A protein surface that mixes aliphatic side chains with polar ones poses a double problem: a binder must shield the hydrocarbon from water while leaving the polar groups with hydrogen-bond partners. The target here, a bacterial anti-sigma factor antagonist, presents such a surface, built mostly from helices. The binder is a nanobody, with three variable loops (CDR1, CDR2 and CDR3) on a supporting framework.

The target sequence, which may be one domain of the protein, is: MKISEKRITDVVVLNLEGSLMGGPEAVSLNETVNRYLDEKSLKLVLNLQSVERVNSSGLGILIKALTTFKTNGGILKLANVNPNVKNLLVITKLNTILDSYDSVEAAVKSF

The starting nanobody is: EVQLVESGGGLVQPGGSLRLSCAASGFLSSDSIIGWFRQAPGQEREFVAWILLLSGTEYYSDSAKGRFTISRDNAKNTVYLQMNSLKPEDTGVYFCAKLKLGTGGRRGFDSWGQGTQVTVSS

Predicted starting complex, target first:
Amino acid sequence: MKISEKRITDVVVLNLEGSLMGGPEAVSLNETVNRYLDEKSLKLVLNLQSVERVNSSGLGILIKALTTFKTNGGILKLANVNPNVKNLLVITKLNTILDSYDSVEAAVKSF
Amino acid sequence: EVQLVESGGGLVQPGGSLRLSCAASGFLSSDSIIGWFRQAPGQEREFVAWILLLSGTEYYSDSAKGRFTISRDNAKNTVYLQMNSLKPEDTGVYFCAKLKLGTGGRRGFDSWGQGTQVTVSS
């Protein structure tokens, strides 16, 4: 999985590419989230446009990132979640704690 | 396919506690999500809590937060729901289920057990 960063105003947009399935991407995302918290970048959008698949372990990664950000005063939002992943958030009830937007622009404006 | 069997239901007074068990027979992958749901007569199944077996990540409904605790025992292949401070509104049949993911067929929680009755009498 590739991770690239873009900043829009005081919002960090993290572009994820590949699959969110557990394993090495969990370590990579956790390290990146902790780096943002260390530098006080407390508004984060995860752009999932290029994320094809998310399994149960991938959901765990998302929740861990949200929890880490939230307990340290940050806000994490999702953007460009495909229909299959959106359905997964609904059936697991995670849509009530993981705010999802149809675009990065919409997510950034929602802060 | 895994089979799930619920147990531990019963009759309790308001304010009481119960511990439900969800025992799995067959193979249960460590990346599985196991959920607890409940159903009162004439109502749809209501989400209570789920747990990701690999990491222990937990998620609760608003009605369960602060009163219920989901946990796991990997050695026994079992998931638990500890219910404290029970209210008459918690009365219902409690089910556990496994989250099914994949490209074919219906996605969502499946492998439902038969359920275990919880009755909180006023």

All structures here are predicted, and the binding outcomes are computed from their interfaces rather than measured. Residues are numbered sequentially along each chain, not by an antibody convention. Each trial alters the best design so far and is compared with it. At the outset that is the starting nanobody, which cannot be placed on the target with confidence.

Trial 1 puts phenylalanine in place of Leu99 in the binder's CDR3, a residue with no established contacts. The substitution is predicted to diminish binding. The variant has no reliable placement either, so the cost of the aromatic ring goes unexplained, and leucine stays.

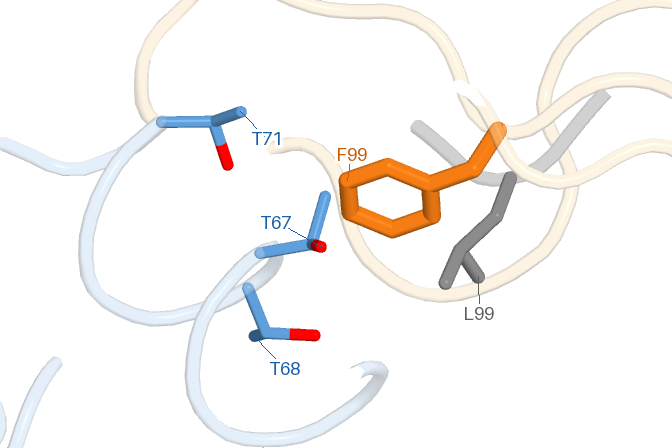
Phenylalanine (orange) in place of Leu99 (gray), with target Thr67, Thr68 and Thr71 (blue) and the old binder laid onto the new pose. Only one of the repeated predictions is pictured each time, with dashes for its possible hydrogen bonds; the text counts only contacts that most of the models share.

Trial 2 tests valine in place of Ile33 in CDR1, whose partners are likewise unknown. This is predicted to diminish binding and is set aside. Valine keeps the branching of isoleucine with one carbon fewer, but the complex is too uncertain to show whether that carbon meets the target.

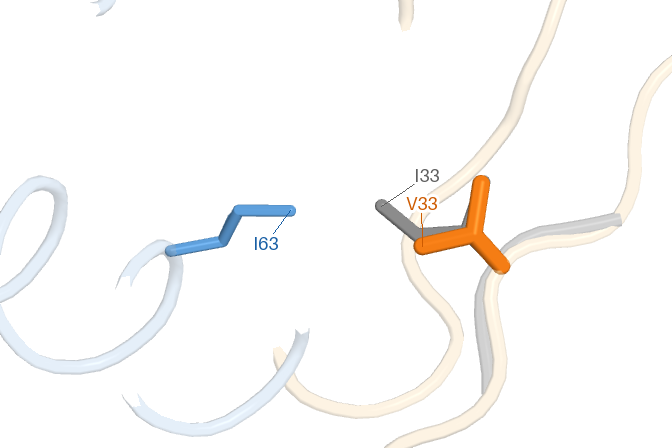
Valine in place of Ile33, with target Ile63 and the old binder laid onto the new pose.

Trial 3 combines asparagine in place of Asp31 with leucine in place of Ile33, both CDR1 residues without defined contacts. Together they are predicted to diminish binding, and neither is kept. The placement remains doubtful, and the lost charge cannot be separated from the altered branching.

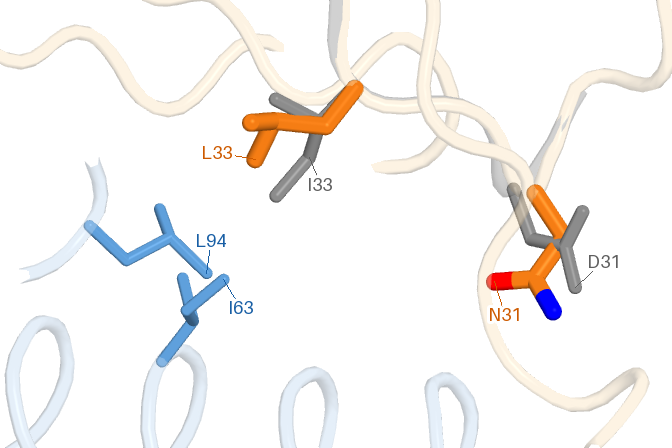
Asparagine in place of Asp31 and leucine in place of Ile33, with target Ile63 and Leu94 and the old binder laid onto the new pose.

In trial 4, methionine stands in place of Leu99, still without known partners. The prediction is for diminished binding, so leucine is retained. No dependable structure emerges to show why the more flexible side chain fares worse.

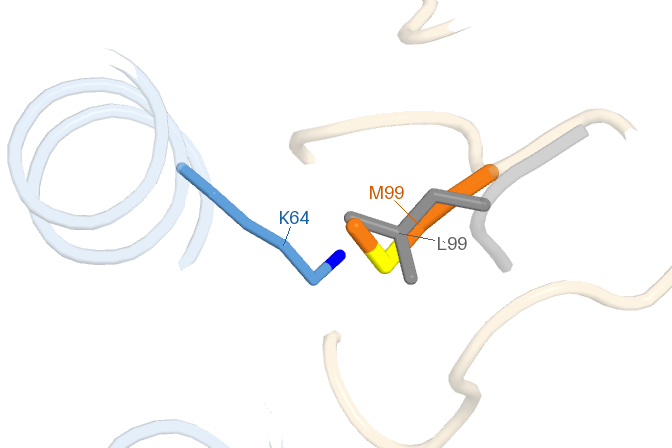
Methionine in place of Leu99, with target Lys64 and the old binder laid onto the new pose.

Trial 5 puts tyrosine in place of Phe109, a CDR3 residue whose contacts are undetermined. Adding this hydroxyl is predicted to diminish binding. The geometry is again too unsettled to supply a reason, and the starting nanobody remains the best design so far.

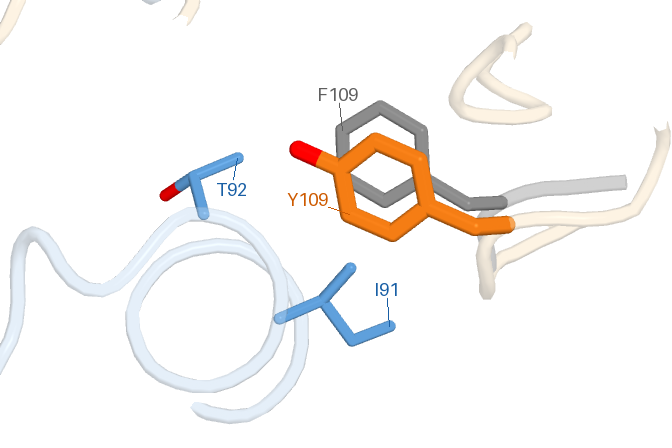
Tyrosine in place of Phe109, with target Ile91 and Thr92.

Trial 6 puts phenylalanine in place of Tyr59, a CDR2 residue with no assignable contacts. Removing this hydroxyl is predicted to boost binding, and the substitution is carried forward. The nanobody now takes up a defined position, with Phe59 against target Lys93, Leu94 and Ile97. The aliphatic residues and the hydrocarbon stem of the lysine probably suit a plain ring better than one whose hydroxyl must shed water to enter.

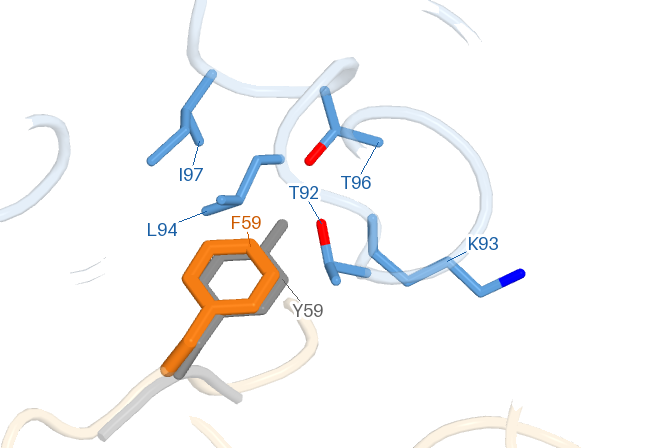
Phenylalanine in place of Tyr59, with target Thr92, Lys93, Leu94, Thr96 and Ile97.

Trial 7 makes two substitutions in CDR2: glutamate in place of Leu54, which only grazes target Ser57, and isoleucine in place of Thr57, which rests on target Ile63. The pair is predicted to boost binding, and both are kept. Glu54 forms a hydrogen bond with target Ser57 and lies against it, while the binder's Ile57 covers target Gly60 as well as Ile63. Each seems a better chemical match, a carboxylate for a hydroxyl and a hydrocarbon for a nonpolar stretch of helix, but the trial cannot divide the credit.

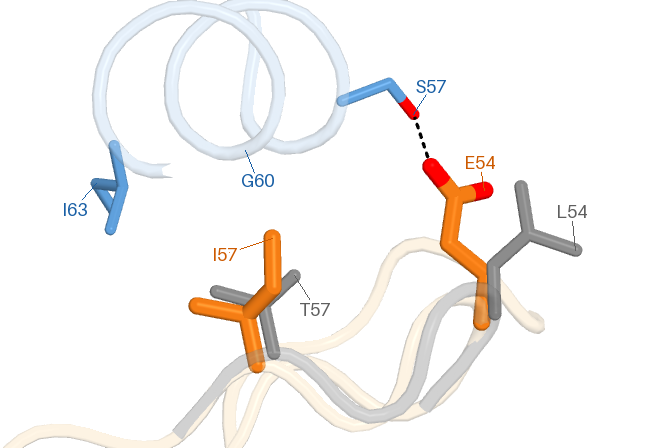
Glutamate in place of Leu54 and isoleucine in place of Thr57, with target Ser57, Gly60 and Ile63.

Trial 8 introduces leucine in place of Trp50 in CDR2. The tryptophan lies against target Ile63, Thr92 and Leu94 and hydrogen-bonds to the backbone of Thr92. Its replacement is predicted to diminish binding greatly, so Trp50 stays. The variant can no longer be placed reliably, plausibly because leucine offers neither the breadth of the indole ring nor its NH donor.

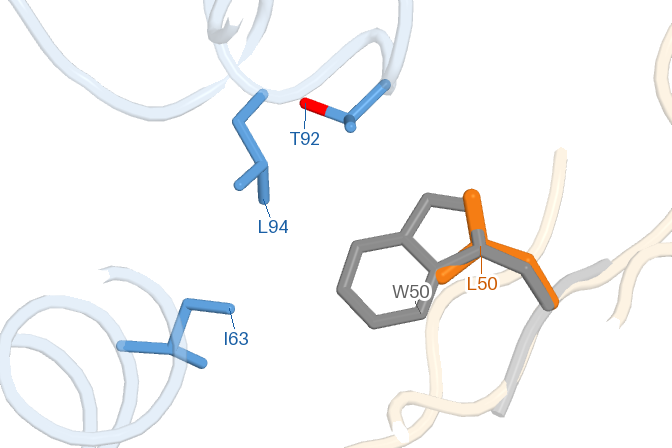
Leucine in place of Trp50, laid onto the earlier design's pose, with target Ile63, Thr92 and Leu94.

Trial 9 tests asparagine in place of Asp31 alone. The aspartate uses its backbone to hydrogen-bond to target Ser56. Predicted binding is essentially unchanged, and the substitution is not adopted. Asn31 makes the same bond, which suggests that the charge matters little. It also casts suspicion on Leu33 in trial 3, although that trial had a different background.

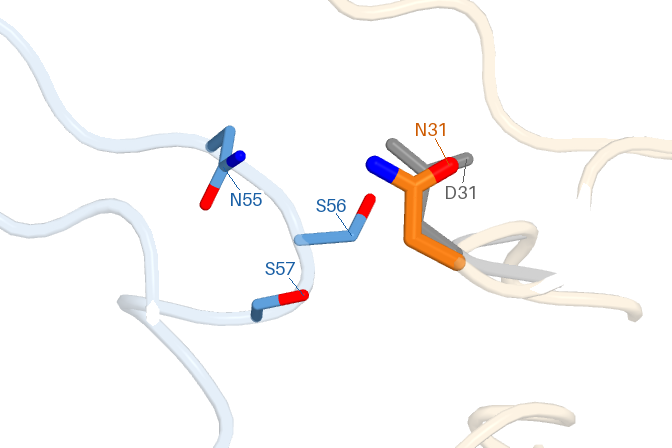
Asparagine in place of Asp31, with target Asn55, Ser56 and Ser57.

Trial 10 pairs isoleucine in place of Leu101 with threonine in place of Phe109, both in CDR3. Leu101 rests on target Leu88, and Phe109 just reaches target Ile91. The combination is predicted to diminish binding sharply and is dropped. No trustworthy complex remains. Both new residues branch close to the backbone and could reshape the loop, and an aromatic ring is lost, so either substitution might be responsible.

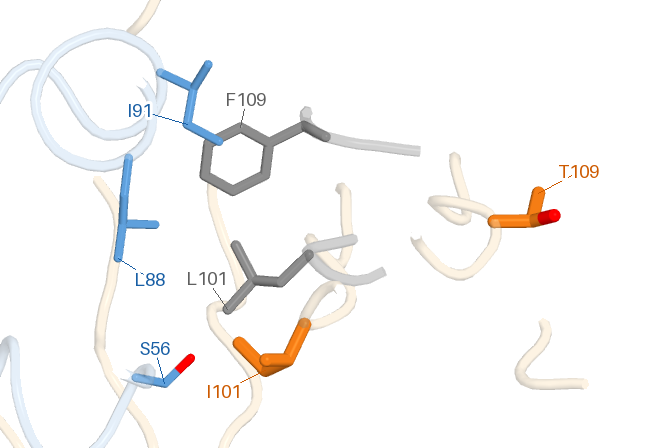
Isoleucine in place of Leu101 and threonine in place of Phe109, laid onto the earlier design's pose, with target Ser56, Leu88 and Ile91.

In trial 11, histidine stands in place of Leu101, the neighbor of target Leu88. Binding is predicted to stay about the same, and the design keeps leucine. His101 has no consistent contact with the target, so the packing at this position appears dispensable.

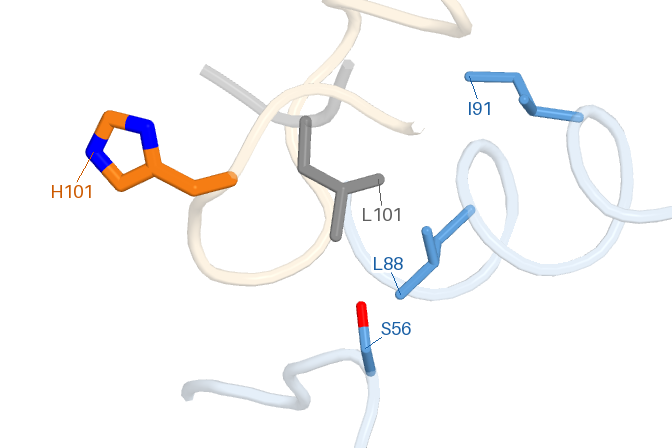
Histidine in place of Leu101, with target Ser56, Leu88 and Ile91.

Trial 12 puts leucine in place of Gly108, a CDR3 residue in marginal contact with target Ile91. This is predicted to diminish binding severely, and glycine is retained. The variant lacks a well-defined placement. There may be no room for a side chain here, or the loop may need backbone angles that only glycine adopts easily.

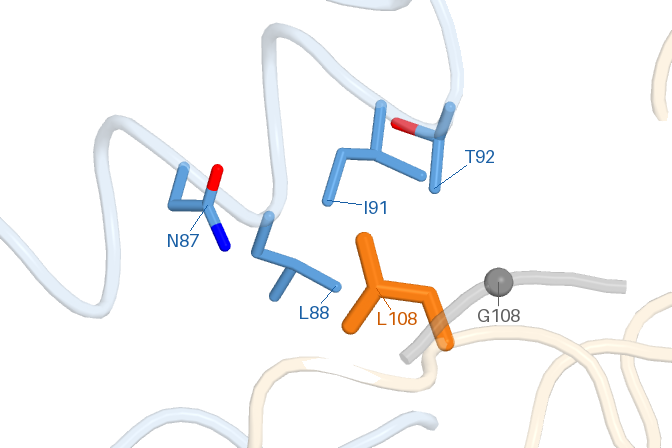
Leucine in place of Gly108, with target Asn87, Leu88, Ile91 and Thr92.

Trial 13 tests tyrosine in place of Ile33, which in the best design so far sits against target Ser56. Predicted binding is greatly diminished, and the substitution is discarded. The placement becomes uncertain, perhaps because the ring crowds the interface. Since the earlier valine and leucine variants also lose ground, the position may favor the particular size and shape of isoleucine.

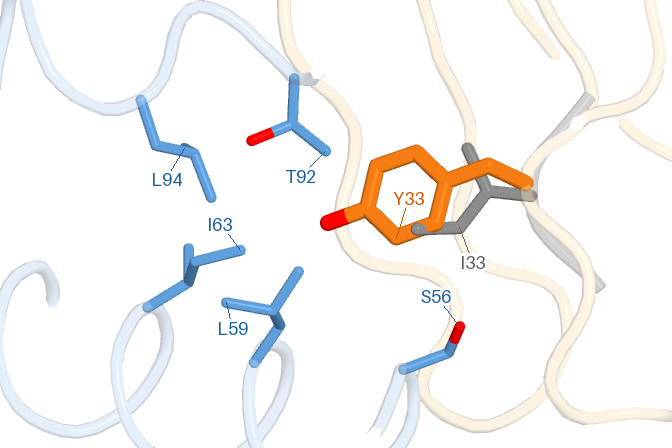
Tyrosine in place of Ile33, laid onto the earlier design's pose, with target Ser56, Leu59, Ile63, Thr92 and Leu94.

Trial 14 introduces glutamate in place of the binder's Ile57, which covers target Gly60 and Ile63. The change is predicted to diminish binding by a wide margin, so isoleucine stays. No dependable contacts can be read from the variant. A carboxylate on this nonpolar patch would probably lose water without gaining a partner, a much higher cost than the neutral threonine or isoleucine pays.

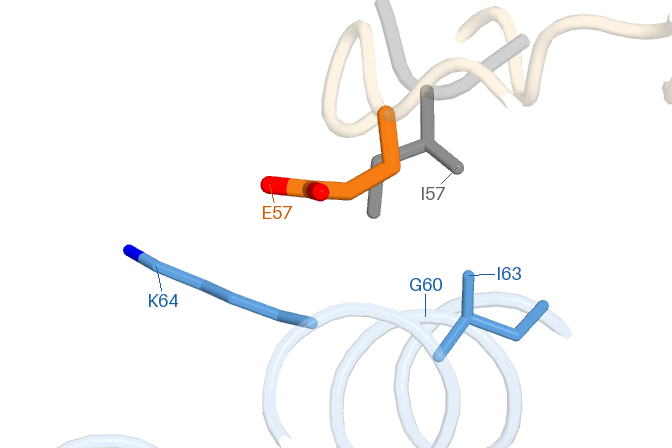
Glutamate in place of Ile57, with target Gly60, Ile63 and Lys64.

Trial 15 puts glutamine in place of Asp31, whose backbone bonds to target Ser56. This is predicted to leave binding much as it is, and aspartate remains. Gln31 preserves the backbone bond and adds a hydrogen bond to target Ser57. The addition may bring so little because an exposed hydrogen bond largely replaces one already made with water.

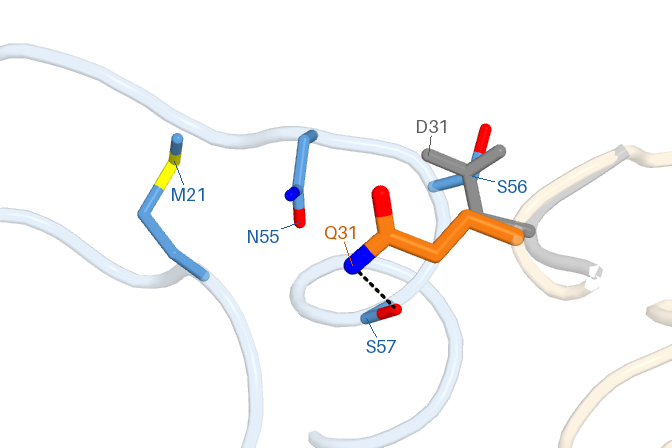
Glutamine in place of Asp31, with target Met21, Asn55, Ser56 and Ser57.

In trial 16, leucine stands in place of Phe109, which only brushes target Ile91. The substitution is predicted to diminish binding greatly and is not kept. The nanobody loses its defined position, which so slight a contact does not explain. With tyrosine also unfavorable, and threonine part of an unfavorable pair, the plain phenyl ring may be supporting the shape of CDR3 from within the binder.

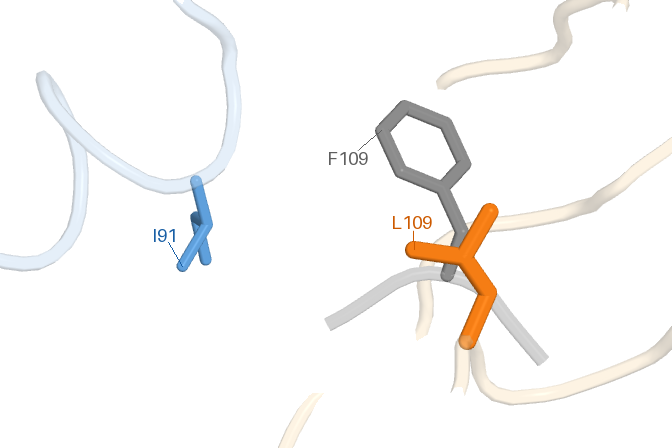
Leucine in place of Phe109, laid onto the earlier design's pose, with target Ile91.

Trial 17 tests tyrosine in place of Gly108, at the fringe of target Ile91. It is predicted to diminish binding steeply, so glycine stays. As with leucine here, the complex is poorly defined. That aliphatic and aromatic side chains fare alike points to a limit on space or backbone conformation.

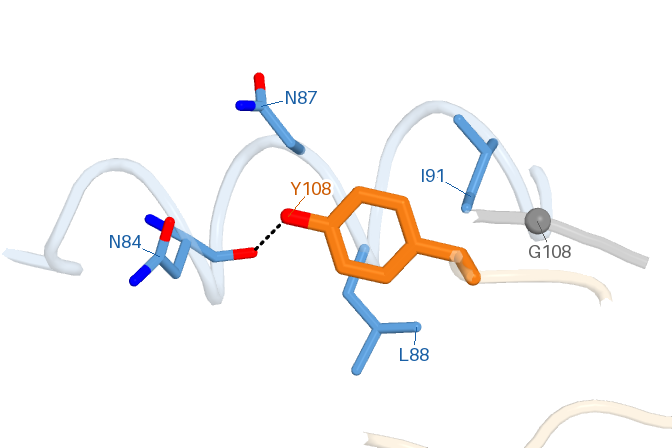
Tyrosine in place of Gly108, with target Asn84, Asn87, Leu88 and Ile91.

Trial 18 puts serine in place of Arg107, a CDR3 residue in glancing contact with target Asn84, Asn87 and Ile91. This is predicted to boost binding greatly, and the variant becomes the best design so far. The backbone of Ser107 hydrogen-bonds to target Asn87, and other binder residues adjust: Arg106 settles against Asn87, Phe109 now lies firmly on target Ile91, and Leu99 trades Ile91 for target Leu88. Because the gains involve the backbone and neighboring residues, the likely explanation is that removing the long, charged side chain lets the whole loop sit closer to the helix.

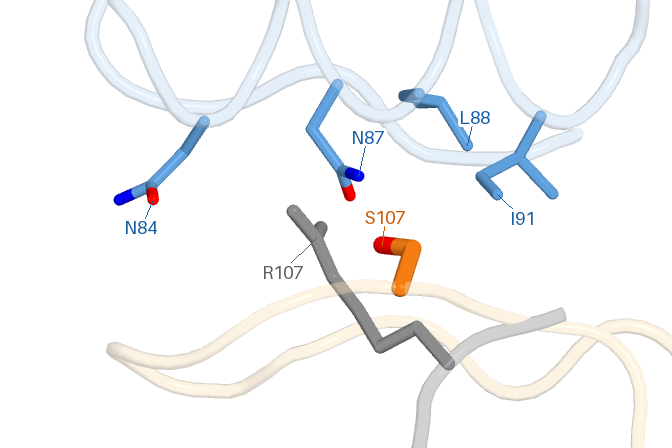
Serine in place of Arg107, with target Asn84, Asn87, Leu88 and Ile91.

The best design overall carries Glu54, Ile57, Phe59 and Ser107. It is predicted to bind far better than the starting nanobody, and its interface is modelled with confidence.

Its sequence is: EVQLVESGGGLVQPGGSLRLSCAASGFLSSDSIIGWFRQAPGQEREFVAWILLESGIEFYSDSAKGRFTISRDNAKNTVYLQMNSLKPEDTGVYFCAKLKLGTGGRSGFDSWGQGTQVTVSS

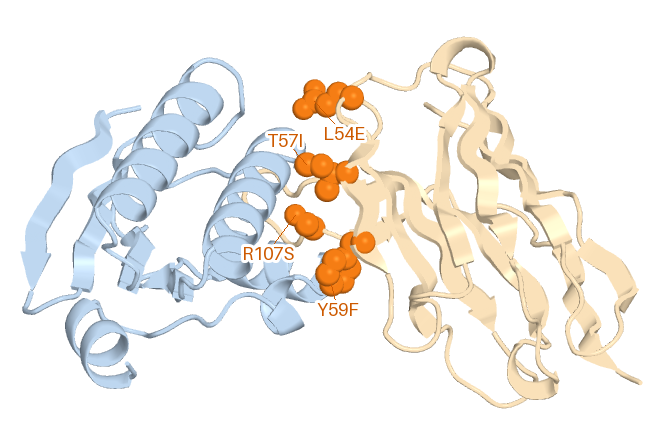
The whole final complex, with the target pale blue, the binder pale orange and the side chains that differ from the start as orange spheres.

For this target, the predictions favor a binder that covers the largely nonpolar surface around target Gly60, Ile63, Leu94 and Ile97 with well-fitted hydrophobic groups. CDR2 supplies them: a tryptophan at position 50 that also bonds to the backbone of target Thr92, an aliphatic side chain at 57, and a ring without a hydroxyl at 59. Framework Phe47, never varied, joins that ring on target Lys93. At the polar edge, the binder's Ile33 and Leu52 meet target Ser56, and Glu54 offers a hydrogen-bond acceptor to target Ser57, although its benefit is seen only together with Ile57.

Along the target helix bearing Asn87, Leu88 and Ile91, the predictions favor a closely seated CDR3, with leucine at 99, serine rather than arginine at 107, glycine at 108 and phenylalanine at 109. There is some latitude elsewhere, as binder position 31 accepts either amide and position 101 accepts histidine. The changes to avoid are a smaller side chain at 50, a negative charge at 57, bulk at 33 or 108, and replacement of the phenyl ring at 109. A residue that hardly meets this target can still matter greatly to predicted binding, probably through the shape it gives its loop.